# Designing a minibinder for a bacterial DUF3850 domain-containing protein

The target was a bacterial DUF3850 domain-containing protein.

Target sequence: MITHYLKCWPEYFQAILERKKTFDLRRNDRDYKVGDILVLQEYDIKAERYTGRSTCVGVEYILDVADGLQRGYIIMSIGTVEMKTEG

Starting binder: MSDYEKAKEAASRLLRRGPKNLSESEVEEFFRLSERYIKKKGSSALAEALEKAKNAKNSQDFYLGLQEFAMRLKFEARQ

The two are predicted to dock like this:
């Protein structure tokens, strides 16, 4: 069980905080496991900067082989802990 | 309540407060209860997460550390 630090686009970051986006699809460029922690660091691609917001999610389930999933990609179900969505 | 449940509830209370409304007394209670549970359980991963939260430079970094601690606590309880 390890912690991964990952960039996250502001729109996706906000949707995750609101519990609307409960999954993460990305290139499978690491050894992700169920029980790993993802620290999502909000990153503004237009400004090429981190915004300063971060949040923690946990990998609850992994789908890395499925019809319609491009080879080399992974879908992770992500869970949050009980928290205030924005403060 | 078990030591686990006490630590979990203390963390949950802070998480519901948000990073801008943290109470010093509730943070101290969270540290005390979490240290007690960690000593009994012997979890190095939880100890590491708690130390990160203790060493946070501001309330936002503390809140991130708190989220990590609570997530590890959740996952370890499943094992």
């Amino acid at each position: 069980m390890i912690t991964h630090y990952l960039k996250c686009w502001p729109e996706y970051f906000q949707a995750i905080l609101e519990r609307k986006k409960t999954f993460d699809l990305r290139r499978n460029d690491r050894d992700y496991k169920v029980g790993d922690i993802l620290v999502l660091q909000e990153y503004d691609i237009k400004a090429e900067r981190y915004t300063g917001r971060s949040t923690c999610v946990g990998v609850e389930y992994i789908l890395d082989v499925a019809d319609g999933l491009q080879r080399g990609y992974i879908i992770m179900s992500i869970g949050t802990v009980e928290m205030k969505t924005e403060g | 309540m078990s030591d686990y449940e006490k630590a979990k509830e203390a963390a949950s209370r802070l998480l519901r407060r948000g990073p801008k409304n943290l109470s010093e007394s509730e943070v101290e209670e969270f540290f005390r209860l979490s240290e007690r549970y960690i000593k009994k359980k012997g979890s190095s991963a939880l100890a590491e997460a708690l130390e990160k939260a203790k060493n946070a430079k501001n309330s936002q970094d503390f809140y991130l550390g708190l989220q990590e601690f609570a997530m590890r606590l959740k996952f370890e309880a499943r094992q």

All structures and binding effects described here were computed, not measured.

## 1. M71→L

The binder's M71, in helix 4, packed against target I37, V57, G58, T80 and V81. Relative to the starting design, M71→L was predicted to favor complex formation, and the variant became the running best.

Leucine kept those contacts and added target C56, while binder F75 reached target I37. A branched, less flexible side chain probably fitted this largely nonpolar patch more snugly.

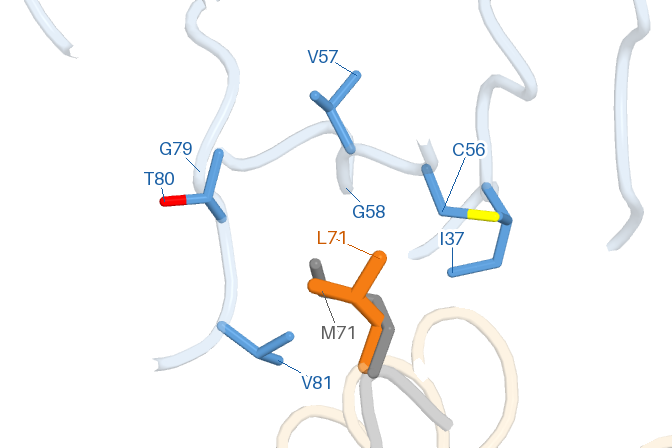
M71→L beside target I37, C56, V57, G58, G79, T80 and V81, with the old side chain gray, the new one orange and target residues blue. In every panel, a dashed line is a polar contact in that particular model; the text goes by what most predictions agree on, which may be fewer bonds.

## 2. L15→K/R72→L/Q79→L

Binder L15, in helix 1, lay against target V81, E82 and M83 and shared a backbone hydrogen bond with K84. In helix 4, binder R72 hydrogen-bonded to target T3 and packed on I37, while the binder's terminal Q79 had no lasting contact. Set against the running best, the variant's predicted affinity came out far behind, and it was dropped.

No reliable bound structure emerged. Lysine may have suited the nonpolar contacts at 15 poorly, and leucine could not supply arginine's hydrogen bond, but the effects could not be separated.

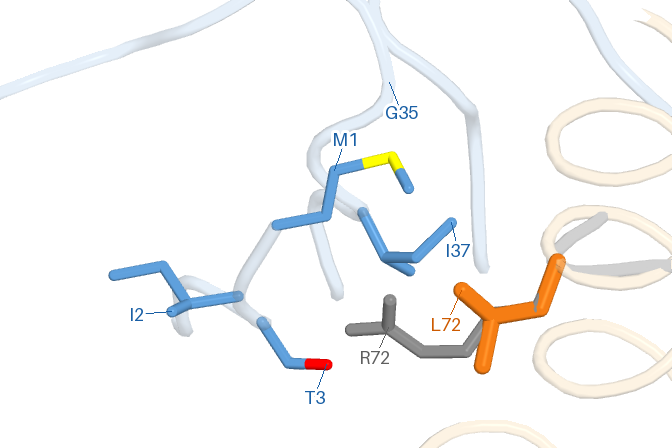
R72→L laid onto the earlier design's pose, near target M1, I2, T3, G35 and I37.

## 3. L15→I/K52→M

Binder L15 rested on the target's V81–K84 loop, and binder K52, in helix 3, only grazed target T3 and Y5. The variant was predicted to bind much worse than the running best and was discarded.

I15 retained target V81 and M83 but lost E82 and the K84 backbone bond, and M52 merely brushed Y5. The binder's R16 salt bridge to target E82 also disappeared, as did the bonds from binder Y63 and Q67 to the target backbone. Isoleucine's branch near the main chain may have unsettled the loop contacts, though K52→M could have contributed.

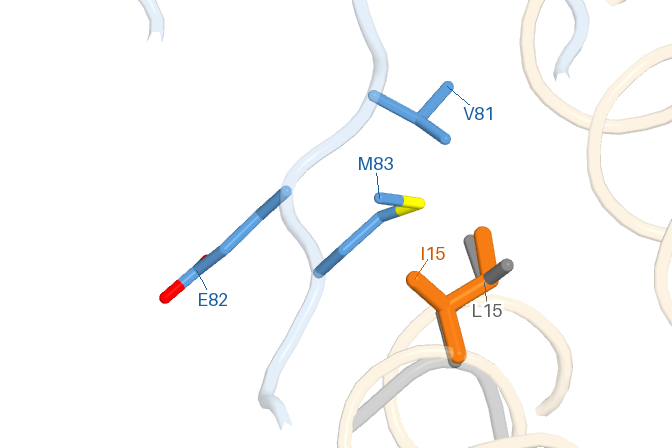
L15→I beside target V81, E82 and M83.

## 4. G65→H

Binder G65, in helix 4, had no steady contact with the target. According to the prediction, G65→H made the binder no better or worse at holding the target, so the running best stayed.

Histidine found no partner either. The salt bridge from binder R16 to target E82 vanished, which suggested that it mattered little.

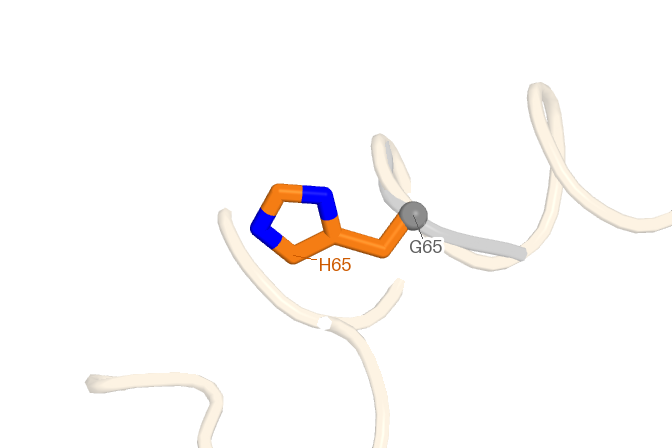
G65→H, with no target residue close enough to draw.

## 5. R72→D/F75→H/R78→Q

At the end of helix 4, binder R72 touched target T3 and I37, F75 covered target G35, I37, G58 and E60, and R78 formed a salt bridge with E60. Relative to the running best, these changes seemed in the prediction to strongly disfavor complex formation, and none was kept.

The binder could not be placed with confidence. Losing two positive charges and a nonpolar ring probably weakened both pairing and packing, with no single change clearly responsible.

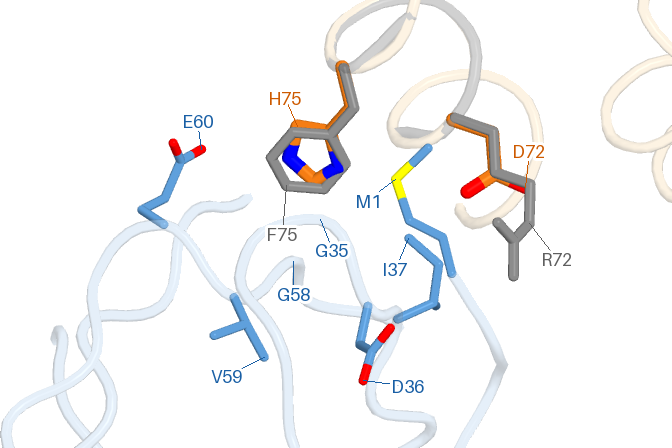
F75→H and R72→D laid onto the earlier design's pose, near target M1, G35, D36, I37, G58, V59 and E60.

## 6. D61→E/K74→R

In helix 4, binder D61 made no regular target contact, and K74 formed a salt bridge with target E60. The variant's computed affinity came out ahead, making it the running best.

R74 kept the salt bridge and added a hydrogen bond to the backbone of target T80. E61 stayed off the interface, and binder R16 lost its bridge to target E82. Arginine's broad charged tip can serve two partners, which may have helped, but neither change was tested alone on this design.

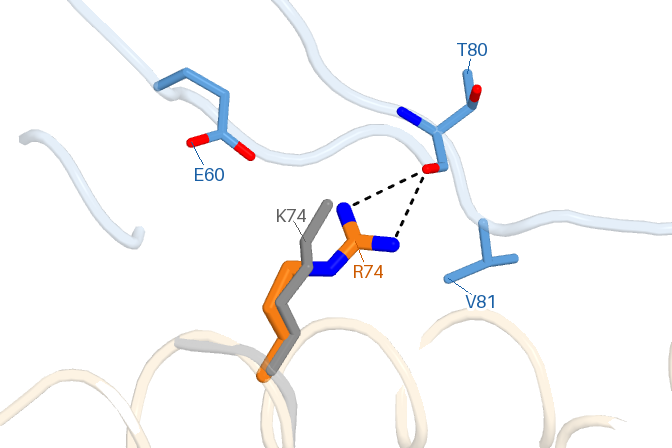
K74→R beside target E60, T80 and V81.

## 7. Y63→D

Binder Y63, in helix 4, packed on target M83 and hydrogen-bonded to the backbone of K84. The Y63→D variant was predicted to bind worse than the running best and was set aside.

Aspartate made no lasting contact. Binder L15 also lost its backbone bond to target K84, and binder Q67 its packing on M83. The tyrosine ring probably helped hold this loop against the binder, a job beyond a short, charged side chain.

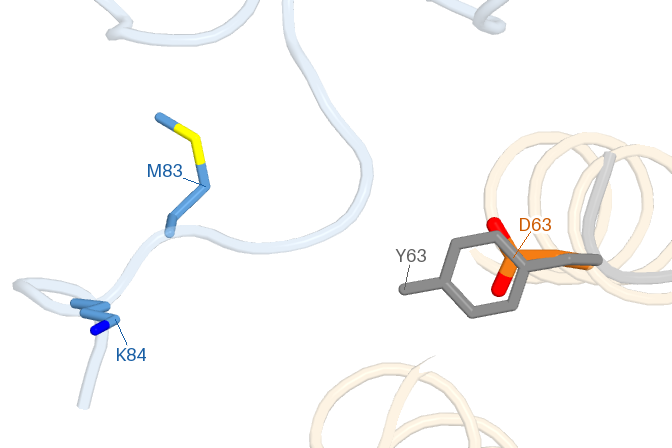
Y63→D near target M83 and K84.

## 8. G65→A

Binder G65 still lacked a target partner. In the prediction, G65→A left the binder holding the target about as well as the running best, and glycine was retained.

Alanine also stayed clear of the target. It usually stabilizes a helix better than glycine, but no benefit showed here.

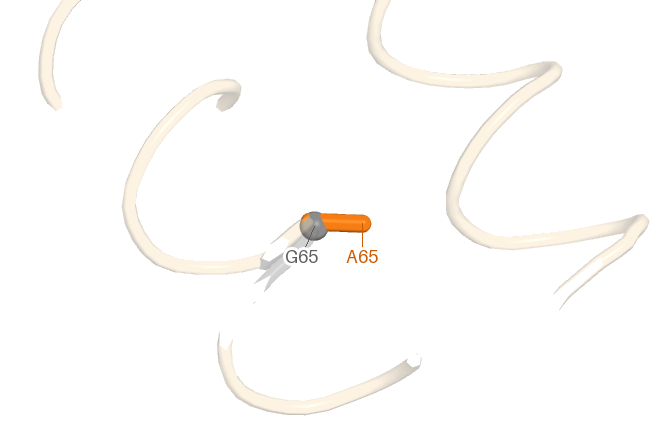
G65→A, with no target residue within drawing range.

## 9. Q67→F/A70→F

Binder Q67, in the middle of helix 4, hydrogen-bonded to target T55 and the C56 backbone and packed on C56, V81 and M83. Nearby, binder A70 lightly touched target V81. The pair was predicted to disfavor complex formation heavily relative to the running best, and was dropped.

No dependable pose was found. Phenylalanine could not replace glutamine's hydrogen bonds, and two large rings probably crowded the helix off the target. Either change might have been enough.

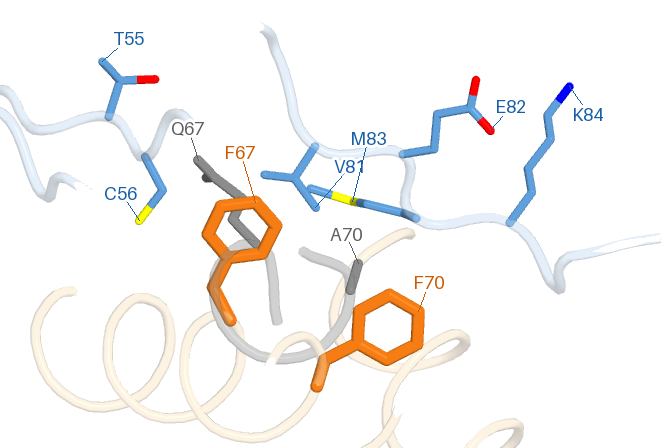
Q67→F and A70→F with target T55, C56, V81, E82, M83 and K84.

## 10. F30→L/L33→D

Binder F30 and L33, in helix 2, had no persistent target contacts. The variant's predicted affinity came out even with the running best, which stayed in place.

Neither replacement engaged the target, probably explaining why even a new charge was tolerated.

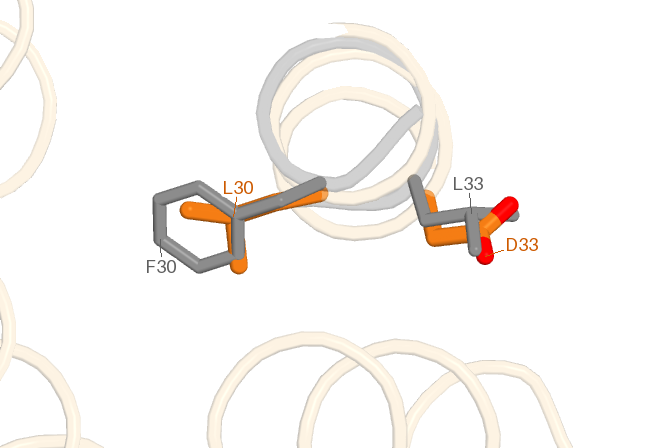
F30→L and L33→D, with no target residue close enough to show.

## 11. Y63→D/E76→V

Binder Y63 held target M83 and K84, while binder E76, late in helix 4, packed on target M1. The variant was predicted to bind about as well as the running best and was not adopted.

D63 again gave up the loop contacts, along with those of binder L15 to target K84 and binder Q67 to target M83. V76 only skimmed M1, but binder E68 gained target T3 and binder F75 gained target V59. Since Y63→D alone had lowered predicted binding, E76→V appeared to compensate, perhaps by letting the helix settle differently.

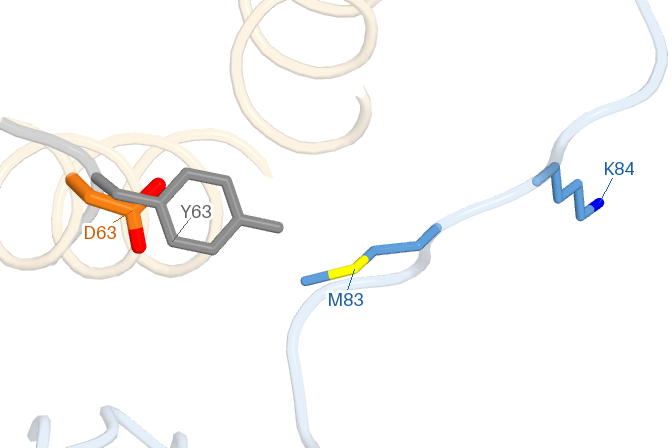
Y63→D alongside target M83 and K84.

## 12. A11→V/F62→W/E76→V

Binder A11 in helix 1 and F62 in helix 4 made no steady target contacts, and binder E76 lay against target M1. According to the prediction, these changes made the binder better at holding the target, and the variant became the running best.

V11 and W62 stayed off the interface, and V76 hardly touched M1. The gains lay elsewhere: binder A45 packed on target M1, binder Q60 hydrogen-bonded to the target's G52 backbone, and binder L71 packed on target T80. The larger side chains may have adjusted the binder's own packing, but no one change could be credited.

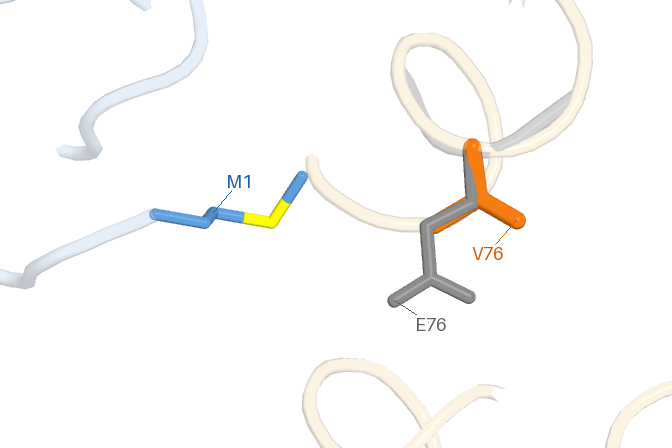
E76→V near target M1.

## 13. L71→F

Binder L71 sat among target I37, C56, V57, G58, T80 and V81. Relative to the running best, L71→F was computed to strongly disfavor complex formation, so leucine stayed.

The model gave no trustworthy complex. Methionine and leucine had both fitted, so the site probably lacked room for a rigid aromatic ring.

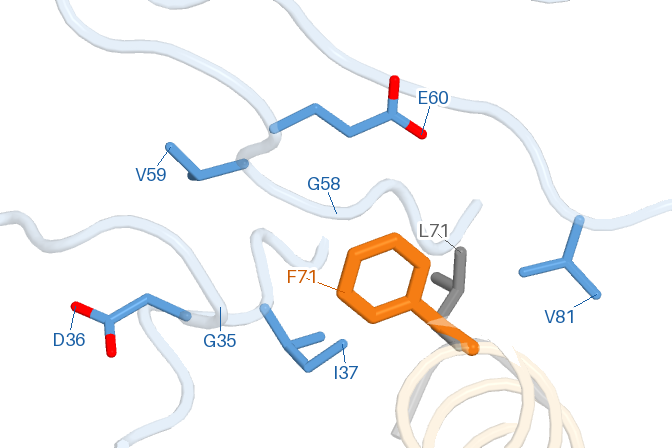
L71→F with target G35, D36, I37, G58, V59, E60 and V81.

## 14. R74→K

Binder R74 paired with target E60 and bonded to the T80 backbone. The predicted affinity of the R74→K variant came out level with the running best, and arginine was kept.

Lysine preserved only the salt bridge. Binder A45, L71 and F75 also lost their packing on target M1, T80 and V59, respectively. The charge pair was evidently sufficient here, casting doubt on the extra hydrogen bond as the source of the gain in variant 6.

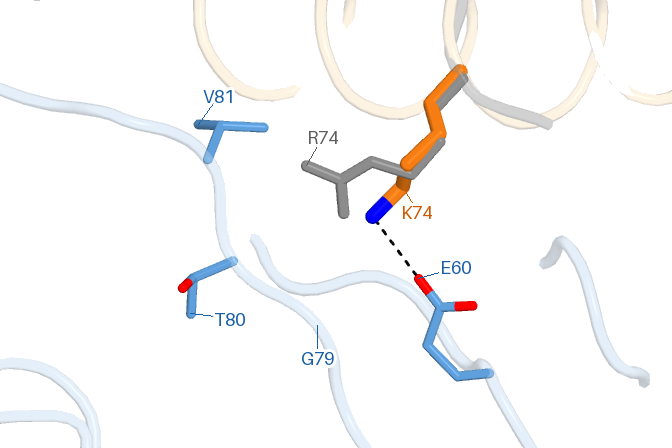
R74→K beside target E60, G79, T80 and V81.

## 15. K40→E

Binder K40, in helix 2, had no stable target contact. The K40→E variant was predicted to bind about as well as the running best and was not carried forward.

Glutamate likewise touched nothing consistently, and binder L71 lost target T80. The charge reversal was probably too far from the interface to matter.

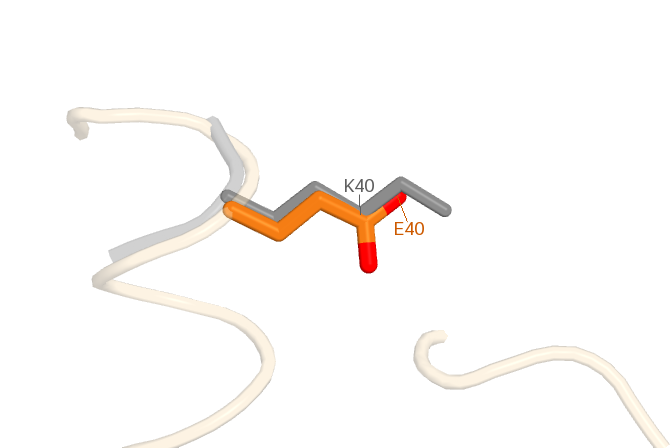
K40→E, with no target residue near enough to draw.

## 16. R72→E

Binder R72 packed on target M1 and I37 and hydrogen-bonded to T3. According to the prediction, R72→E made the binder far worse at holding the target than the running best, and it was discarded.

No convincing pose remained. This isolated change agreed with the variants carrying leucine or aspartate here, suggesting that the site needed arginine's combination of reach and hydrogen-bond donation.

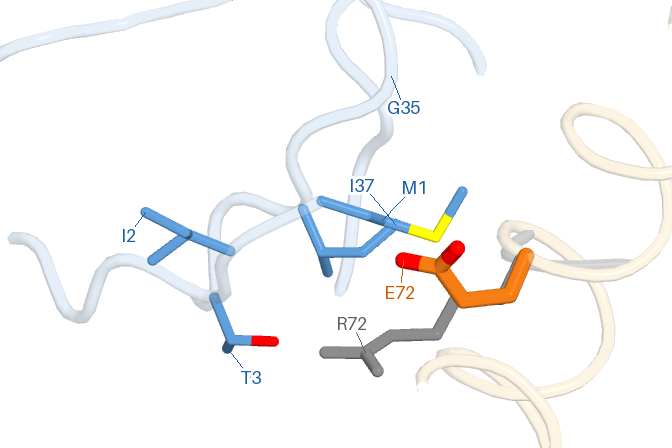
R72→E laid onto the earlier design's pose, near target M1, I2, T3, G35 and I37.

## The best design

Variant 12, carrying A11→V/D61→E/F62→W/M71→L/K74→R/E76→V, was the overall best. Its interface was modelled with confidence, and it was predicted to bind far better than the starting design.

Final binder: MSDYEKAKEAVSRLLRRGPKNLSESEVEEFFRLSERYIKKKGSSALAEALEKAKNAKNSQEWYLGLQEFALRLRFVARQ

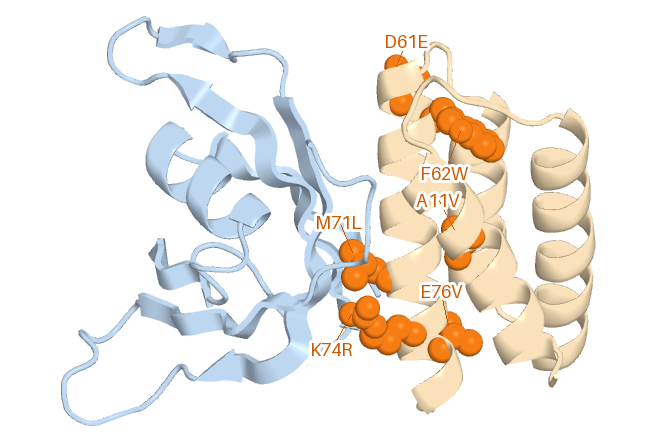
The final complex, with the target pale blue, the binder pale orange and side chains that differ from the start as orange spheres.

## What this target wants

The predictions favored a binder that laid helix 4 across the target's strands. At its center, binder position 71 did best with leucine against target I37, C56–G58 and V81, and position 72 with arginine reaching target T3. A positive residue at 74, arginine or lysine, paired with target E60. The best design also kept Q67 bonding to target T55 and C56, a small A70, an aromatic F75 and a second bridge to E60 from R78, though these were changed only in groups. Binder Y63 and L15 held the target's loop around M83 and K84.

The predictions argued against an aromatic ring at 71, paired rings at 67 and 70, and replacing R72. They also cautioned against aspartate at 63 on its own and, less certainly, lysine or isoleucine at 15. Changes at binder positions 30, 33, 40 and 65 made little predicted difference.